Side-chain substitutions in a minibinder against quinol monooxygenase YgiN

The target is quinol monooxygenase YgiN from Pseudomonadota: MLFTIATIKAKAGSEAEFEAAAQELAKAVNANEPGCLQYVLCKGEEPSTFVFVESYKDAEAVEAHRKSDHFRTLGRAMGAFMDGPPSIQRLTAA

The starting minibinder has the sequence: SQQEQQHQREVEDLEQQLAEAKENYEDLEIWLDVAQDSLKGMEGASGGLIAQERRKIAETYAAMAKTQAKIDRLAVALAAKRAQ

Co-folded model of the target and the binder:
Amino acid sequence: MLFTIATIKAKAGSEAEFEAAAQELAKAVNANEPGCLQYVLCKGEEPSTFVFVESYKDAEAVEAHRKSDHFRTLGRAMGAFMDGPPSIQRLTAA
Amino acid sequence: SQQEQQHQREVEDLEQQLAEAKENYEDLEIWLDVAQDSLKGMEGASGGLIAQERRKIAETYAAMAKTQAKIDRLAVALAAKRAQ
Repeated sequence: MLFTIATIKAKAGSEAEFEAAAQELAKAVNANEPGCLQYVLCKGEEPSTFVFVESYKDAEAVEAHRKSDHFRTLGRAMGAFMDGPPSIQRLTAA
Repeated sequence: SQQEQQHQREVEDLEQQLAEAKENYEDLEIWLDVAQDSLKGMEGASGGLIAQERRKIAETYAAMAKTQAKIDRLAVALAAKRAQ
């Protein structure tokens, strides 16, 4: 089981727009990616900070996520409201 | 042998770290493309909005350079381990 923690800072003043776009992405991932076991948008403790908590059954599932049409389309929509690239941590279940 | 098994585990660990660093680089390429597209669409936007988008692009390039340096270090380490 593989995990990704993606921390994203939204543009100040666009937090609501970011959250709405990010929830649409999460909905699409959960509906269309059977290898994605968890894809949850969380609010961080710092202002304008959001965290995706993601888990995948294997590396093939991670690749399927990265190549999906819904990730590319909805990720681009979400990206308009981001204040910089995501900070990404990749983890393996202990 | 125990030495051969340990050597193989070390090679596989470096291979995994290298693969992960390359995946991180590919993710950053996606977000760079997104930010560049956003900047192209800012015809008539305020100077402050344009500057913010340029900073996002610069931050993404900086993260890519750091990740590339990690890839380069891991590639060298892997080659050296395989030669043993």

All structures and effects are computed rather than measured, with each effect drawn from a comparison of predicted interfaces.

(1) The N24D variant's predicted affinity for the target is about that of the starting design. Asn24, on the binder's first helix, forms a hydrogen bond with target Arg90, and aspartate turns this into a salt bridge. The added attraction may be offset by the cost of drawing a charged group out of water. The starting design remains the parent sequence, the best design so far and the one on which further substitutions are made.

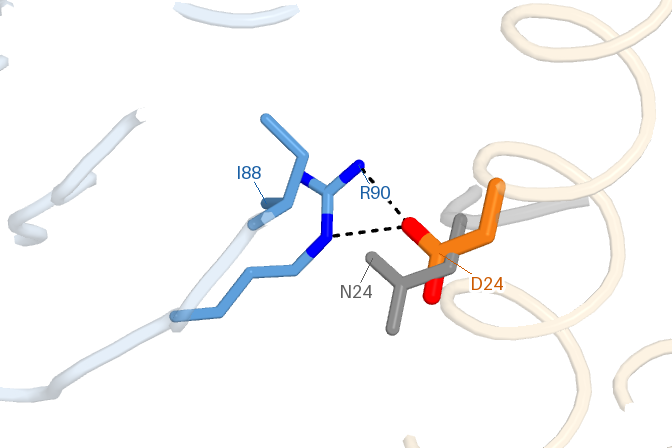
N24D beside target Ile88 and Arg90, with the old side chain in gray, the new one in orange and target residues in blue. Here and below, any dashes link polar atoms that lie close in one sampled model; the description keeps to bonds found in a majority of the models.

(2) Judged against the parent sequence, E23M with D27S confers diminished predicted binding. In the parent's first helix, Glu23 forms a salt bridge with target Arg90, while Asp27 pairs with both Arg66 and Arg90 and rests against Ile88. The variant cannot be placed reliably on the target, so its contacts are unknown. Removing two acids from beside these arginines is a plausible cause, although their separate contributions are unresolved.

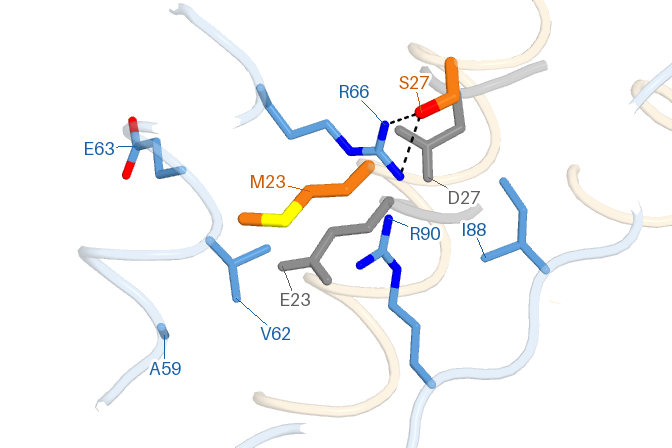
E23M and D27S with target Ala59, Val62, Glu63, Arg66, Ile88 and Arg90.

(3) Carrying K56E, the binder is expected to attach less firmly. Lys56, on the second helix, lies against target Gly84 and forms hydrogen bonds to the backbone of Gly79 and Met82, close to the like charge of Lys11. Reversing the charge might seem helpful, yet no dependable complex emerges. Glutamate cannot donate those hydrogen bonds, and it may be repelled by the target's backbone carbonyls and Asp83.

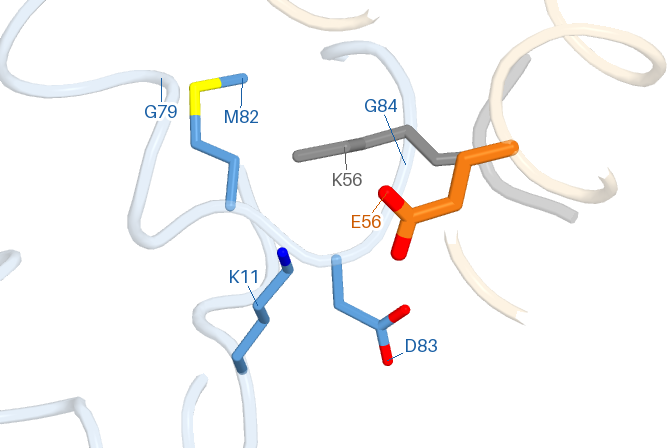
K56E with target Lys11, Gly79, Met82, Asp83 and Gly84.

(4) The effect of E20D with Q52D is to leave predicted affinity essentially unchanged. On the first helix, Asp20 settles against target Arg90, which Glu20 only grazes. On the second, Asp52 gives up the contact that Gln52 makes with target Lys11. The two changes may cancel, or both may matter little, and neither is kept.

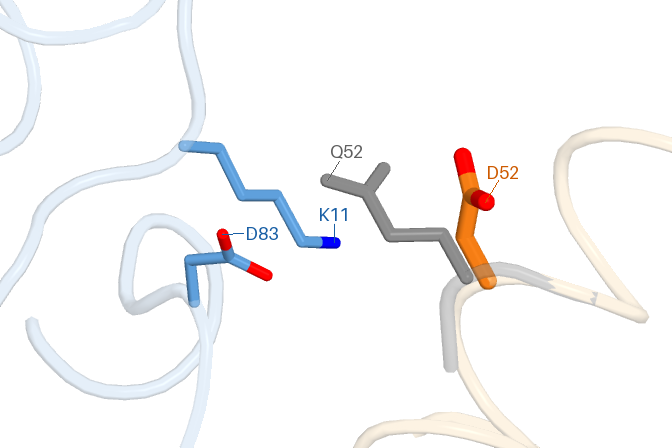
Q52D with target Lys11 and Asp83.

(5) With N24E and E53D, the complex is predicted to form less readily. The parent's Asn24 forms a hydrogen bond with target Arg90, and its Glu53 a salt bridge with target Lys11. The variant has no well-defined binding position. Lengthening one side chain and shortening the other may spoil the spacing of these polar pairs, even though both new residues have a suitable charge.

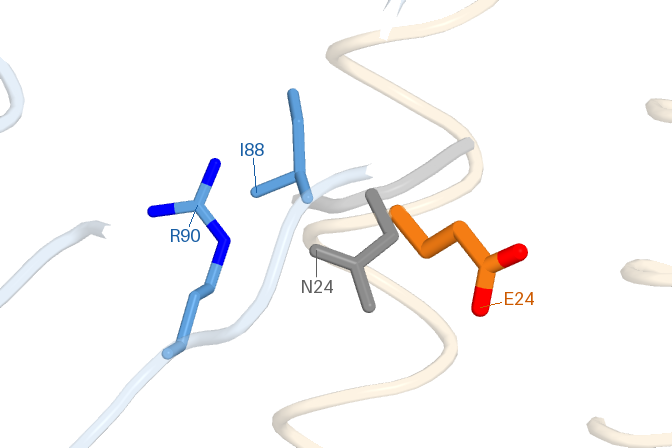
N24E with target Ile88 and Arg90.

(6) The K56I variant's predicted affinity increases greatly. Ile56 gives up the lysine's backbone hydrogen bonds and lies against target Asp83, and the repulsion from target Lys11 disappears. Since both lysine and glutamate fare worse, this site probably prefers a compact nonpolar side chain to either charge. Elsewhere, binder Glu20 gains contact with target Arg90, binder Glu59 approaches the like charge of Asp83, and binder Trp31 loses touch with target Met78. This variant becomes the parent sequence.

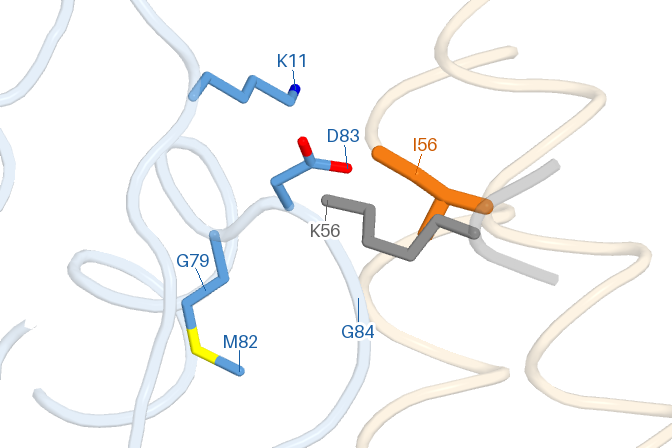
K56I with target Lys11, Gly79, Met82, Asp83 and Gly84.

(7) Relative to the new parent sequence, the combination of E23Y, N24W, Q52E and E53Y confers greatly diminished predicted binding. In the parent, Glu23 engages target Arg66 and Arg90, Asn24 bonds to Arg90, and the binder's Gln52 and Glu53 meet target Lys11. No reliable arrangement is found for the variant. Three bulky aromatic residues replace polar partners, so lost salt bridges and crowding are both possible explanations.

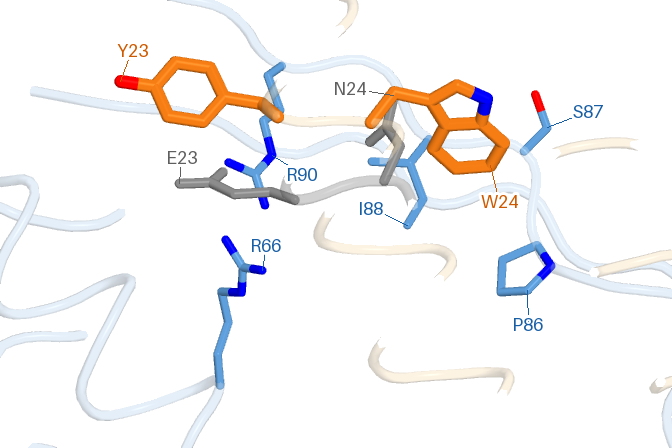
N24W and E23Y with target Arg66, Pro86, Ser87, Ile88 and Arg90.

(8) Carrying I30F and S38L, both on the first helix, the binder is expected to attach more firmly. The parent's Ile30 only brushes target Arg72, whereas Phe30 lies against both Phe71 and Arg72. Leu38 reaches target Ala80, where serine makes no lasting contact, and binder Thr60 gains contact with target Pro85. Broader nonpolar packing probably accounts for the gain, and both substitutions pass into the parent sequence.

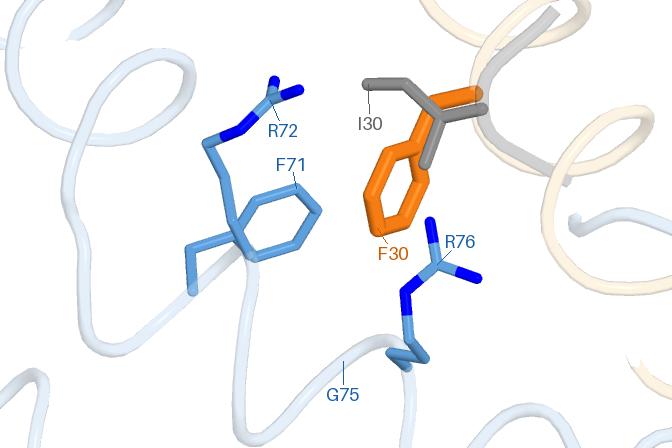
I30F with target Phe71, Arg72, Gly75 and Arg76.

(9) Together, L38Q and E53Y lower this binder's predicted affinity. Gln38 still touches target Ala80, but offers its methyl group a more polar partner than leucine. Tyr53 lies against target Lys11 and forms a hydrogen bond in place of the glutamate's salt bridge. Either exchange could be costly, and a new contact between binder Phe30 and target Arg76 evidently does not compensate.

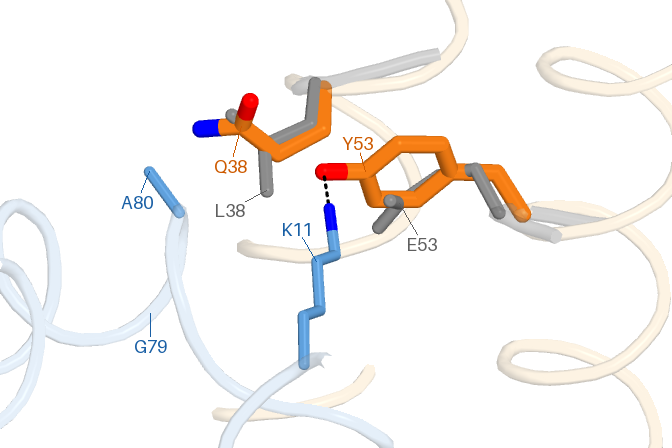
E53Y and L38Q with target Lys11, Gly79 and Ala80.

(10) Upon substitution with V34W and D37W, the complex is predicted to form far less readily. Trp34 keeps the valine's contacts with target Arg76 and Gly79 and adds a hydrogen bond to the Arg76 backbone. Trp37 loses the aspartate's salt bridge to that arginine and finds no stable partner. The contacts alone hardly explain so large a loss, though two indole rings may fit poorly where the first helix meets the target's helix.

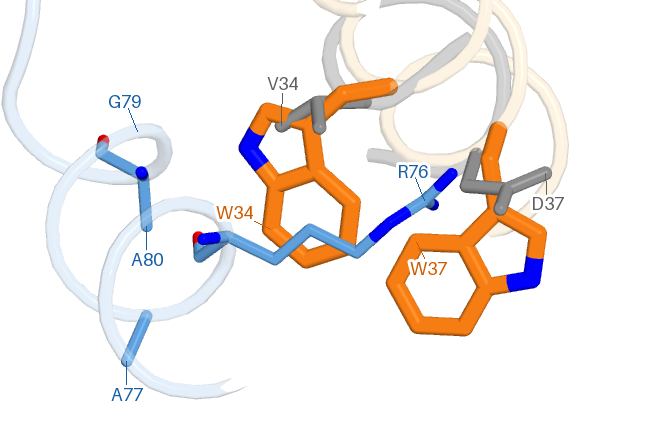
V34W and D37W with target Arg76, Ala77, Gly79 and Ala80.

(11) The predicted affinity of the variant bearing F30W, L38F, I56L and T60W decreases sharply. Trp30 adds target Gly75 to its contacts, Phe38 stays on target Ala80, and Trp60 spreads from target Pro85 to Met82 and Gly84. However, Leu56 loses target Gly84, binder Leu28 leaves Pro85, and binder Glu20 leaves target Arg90. Binder Glu23 trades a backbone hydrogen bond with target Arg66 for a salt bridge. The larger residues may displace the helices, making local contacts at the expense of overall fit.

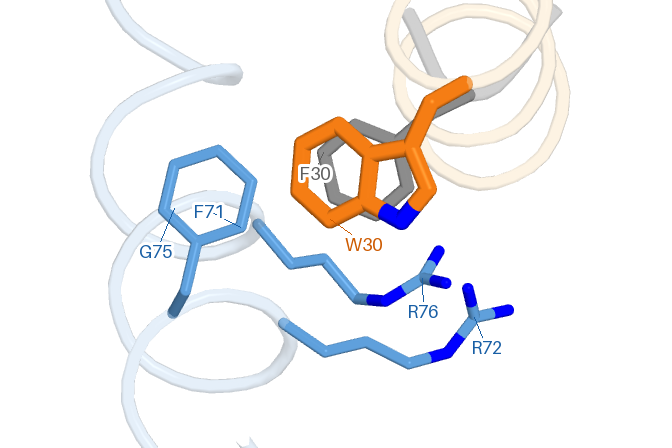
F30W with target Phe71, Arg72, Gly75 and Arg76.

(12) Compared with the parent sequence, the set E23Q, F30E, Q52T and I56Y confers much weaker predicted binding. The variant's position on the target is uncertain, leaving only the parent's contacts as a guide. Gln23 lacks the charge that pairs with target Arg90, Glu30 puts an acid where a ring meets target Phe71, Thr52 has less reach toward target Lys11, and Tyr56 may be too large beside target Asp83 and Gly84. No single cause can be assigned.

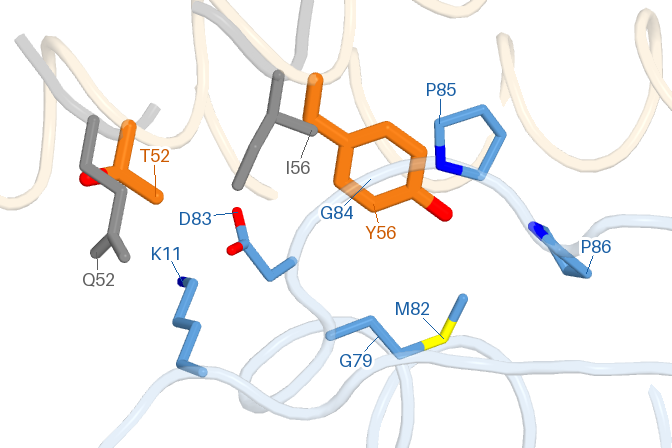
I56Y and Q52T with target Lys11, Gly79 and Met82 through Pro86.

(13) With W31V alone, the binder is expected to hold the target less firmly. Trp31, on the first helix, spans target Gly75, Met82, Pro85 and Pro86, whereas valine reaches only Pro85. Binder Phe30 also shifts from target Arg72 to Arg76, and binder Ile56 loses target Gly84. The broad indole ring appears to fill the space between the target's helix and the following loop, and perhaps steadies the neighboring contacts.

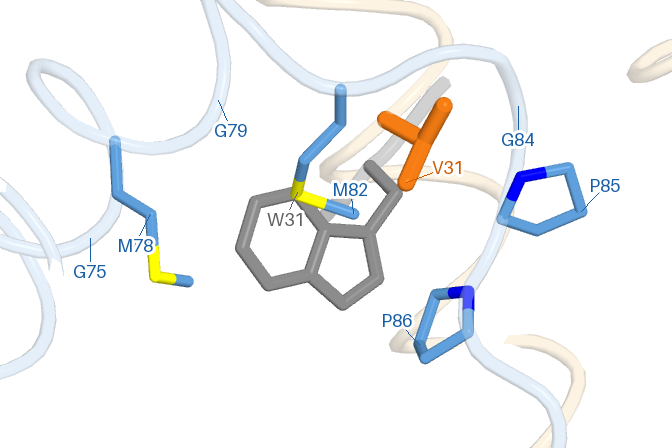
W31V with target Gly75, Met78, Gly79, Met82, Gly84, Pro85 and Pro86.

(14) The joint effect of E20Q, F30I, Q52I and E59L is to lower predicted affinity. Gln20 remains against target Arg90, and Leu59, which just grazes target Pro85, removes a like charge near Asp83. However, Ile30 loses the ring's contacts with target Phe71 and Arg72, Ile52 loses target Lys11, and binder Trp31 leaves Pro85. The result is consistent with a preference for Phe30, without isolating it.

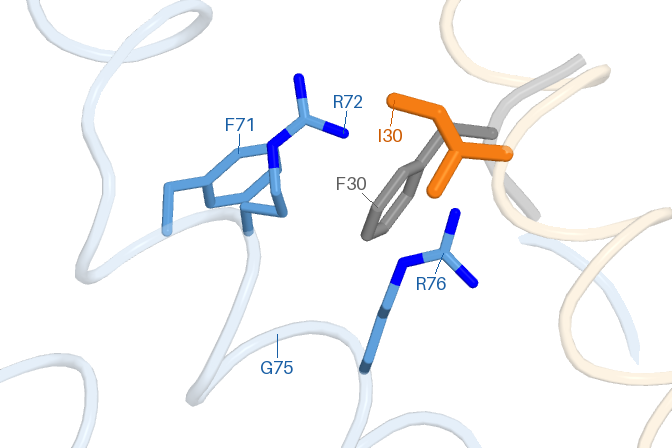
F30I with target Phe71, Arg72, Gly75 and Arg76.

(15) After E20Q, E23Y, D27A and E53H, the complex is predicted to form less readily. Gln20 adds a hydrogen bond to the backbone of target Arg90, and Tyr23 lies across target Val62, Arg66 and Arg90. The salt bridges from binder positions 23, 27 and 53 all vanish: Ala27 scarcely reaches target Ile88, and His53 offers target Lys11 only a hydrogen bond. Binder Trp31 again leaves target Pro85. The lost charge pairing probably outweighs the new contacts.

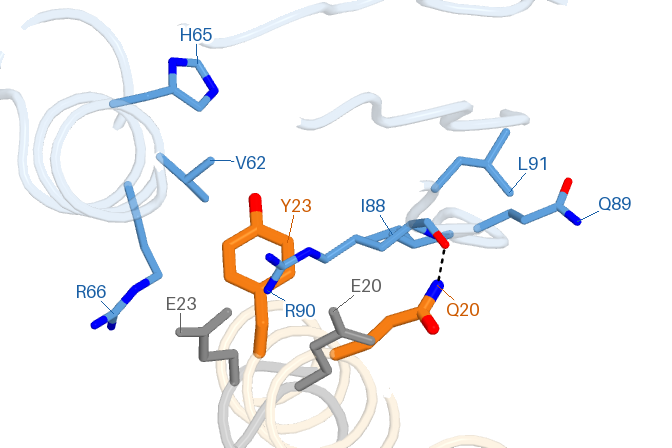
E23Y and E20Q with target Val62, His65, Arg66 and Ile88 through Leu91.

(16) In the variant with E20K and E26Q, predicted affinity is roughly maintained. Lys20 rests against target Arg90 as glutamate does, despite the reversed charge. Gln26 replaces a salt bridge to target Arg66 with a hydrogen bond and packing, while binder Glu23 loses its hold on that arginine. Neither substituted position seems to require an acid, and the parent sequence stands.

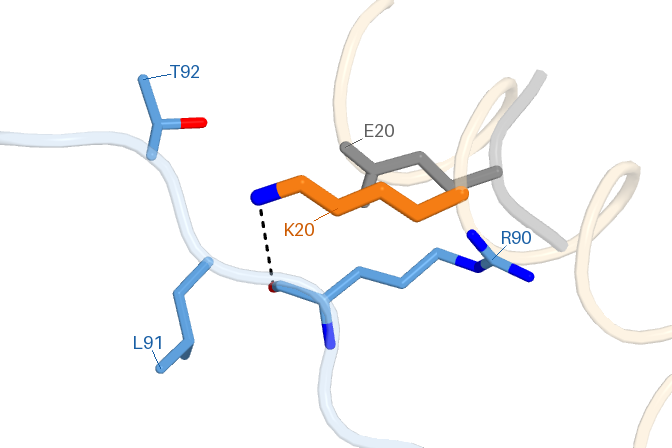
E20K with target Arg90, Leu91 and Thr92.

(17) Judged against the parent sequence, A83Q confers no appreciable change in predicted binding. The position lies at the far end of the binder's second helix, where neither alanine nor glutamine makes lasting contact with the target. The substitution is not retained.

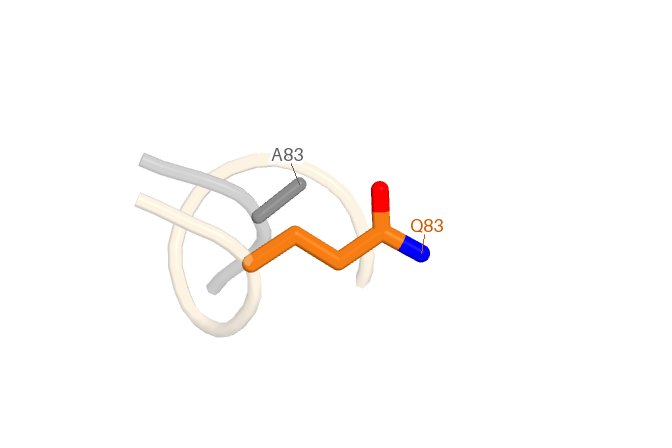
A83Q, with no target residue near enough to be drawn.

(18) Carrying E20N, E23L, A35F and Q52K, the binder is expected to attach more firmly. Phe35 extends from the first helix to target Met82, Gly84 and Pro85, where alanine has no regular partner. Lys52 keeps the contact with target Lys11 and adds a salt bridge to Asp83. Asn20 and Leu23 both lie against target Arg90, although Leu23 gives up the glutamate's salt bridge and its contacts with target Arg66, while shedding a like charge near Glu63. Contact with target Gly79 passes from binder Val34 to Leu38. Fuller coverage of the target loop is a plausible source of the gain, but the credit belongs to the set, and all four substitutions enter the parent sequence.

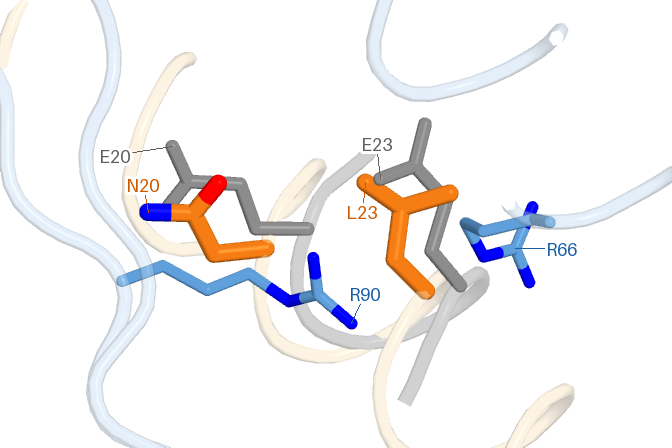
E23L and E20N with target Arg66 and Arg90.

(19) The D37S substitution keeps this binder's predicted affinity about the same. Asp37 forms a salt bridge with target Arg76, which serine hardly reaches. That pair appears dispensable, perhaps because binder Asp33 also engages the same arginine. The parent sequence is unchanged.

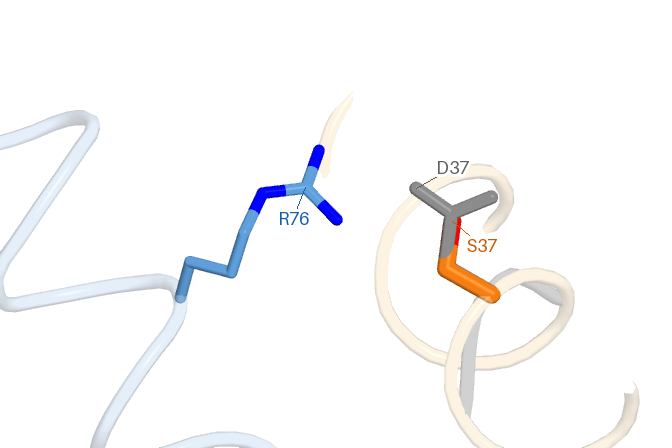
D37S with target Arg76.

The best design overall is variant 18, which combines E20N, E23L, I30F, A35F, S38L, Q52K and K56I. Its interface is modelled with confidence, and it is predicted to bind far better than the starting design.

Its sequence is: SQQEQQHQREVEDLEQQLANAKLNYEDLEFWLDVFQDLLKGMEGASGGLIAKERRIIAETYAAMAKTQAKIDRLAVALAAKRAQ

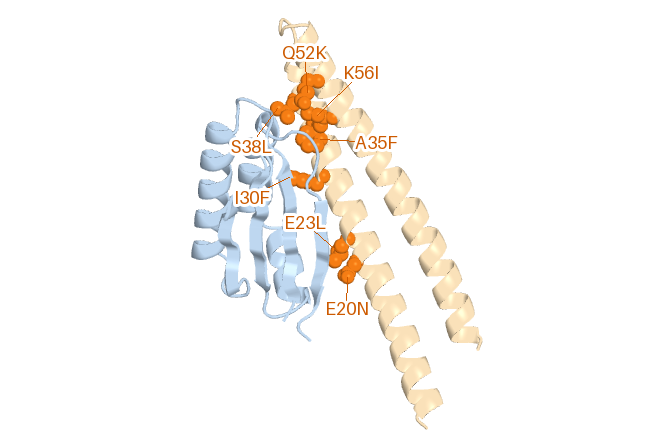
The final complex, with the target in pale blue, the binder in pale orange and side chains that differ from the start as orange spheres.

The predictions favor a binder that lays well-fitted nonpolar side chains along the target's helix and loop from Phe71 to Pro86. The clearest evidence, from single substitutions, supports a broad tryptophan ring at binder position 31 and a compact, uncharged isoleucine at 56. Phenylalanines at 30 and 35 and leucine at 38 extend this surface, although each is favored as part of a group. Binder Leu28, Val34 and Thr60 complete it with smaller side chains.

Around this patch, the favored design matches the target's charges. Binder Asp27 pairs with target Arg66 and Arg90, binder Glu53 with target Lys11, binder Asp33 with target Arg76, and binder Lys52 with target Asp83. Every variant that replaces Asp27 or Glu53 fares worse, though always alongside other substitutions. Other charge pairs seem less important, since binder positions 23, 26 and 37 can each do without an acid in some setting, and position 20 accepts a range of polar residues. The predictions argue against a charge at binder position 56, a small side chain at 31, the removal of several salt bridges at once, and bulky aromatics introduced together at 23, 24 and 53, at 34 and 37, or as enlargements of 30, 38 and 60.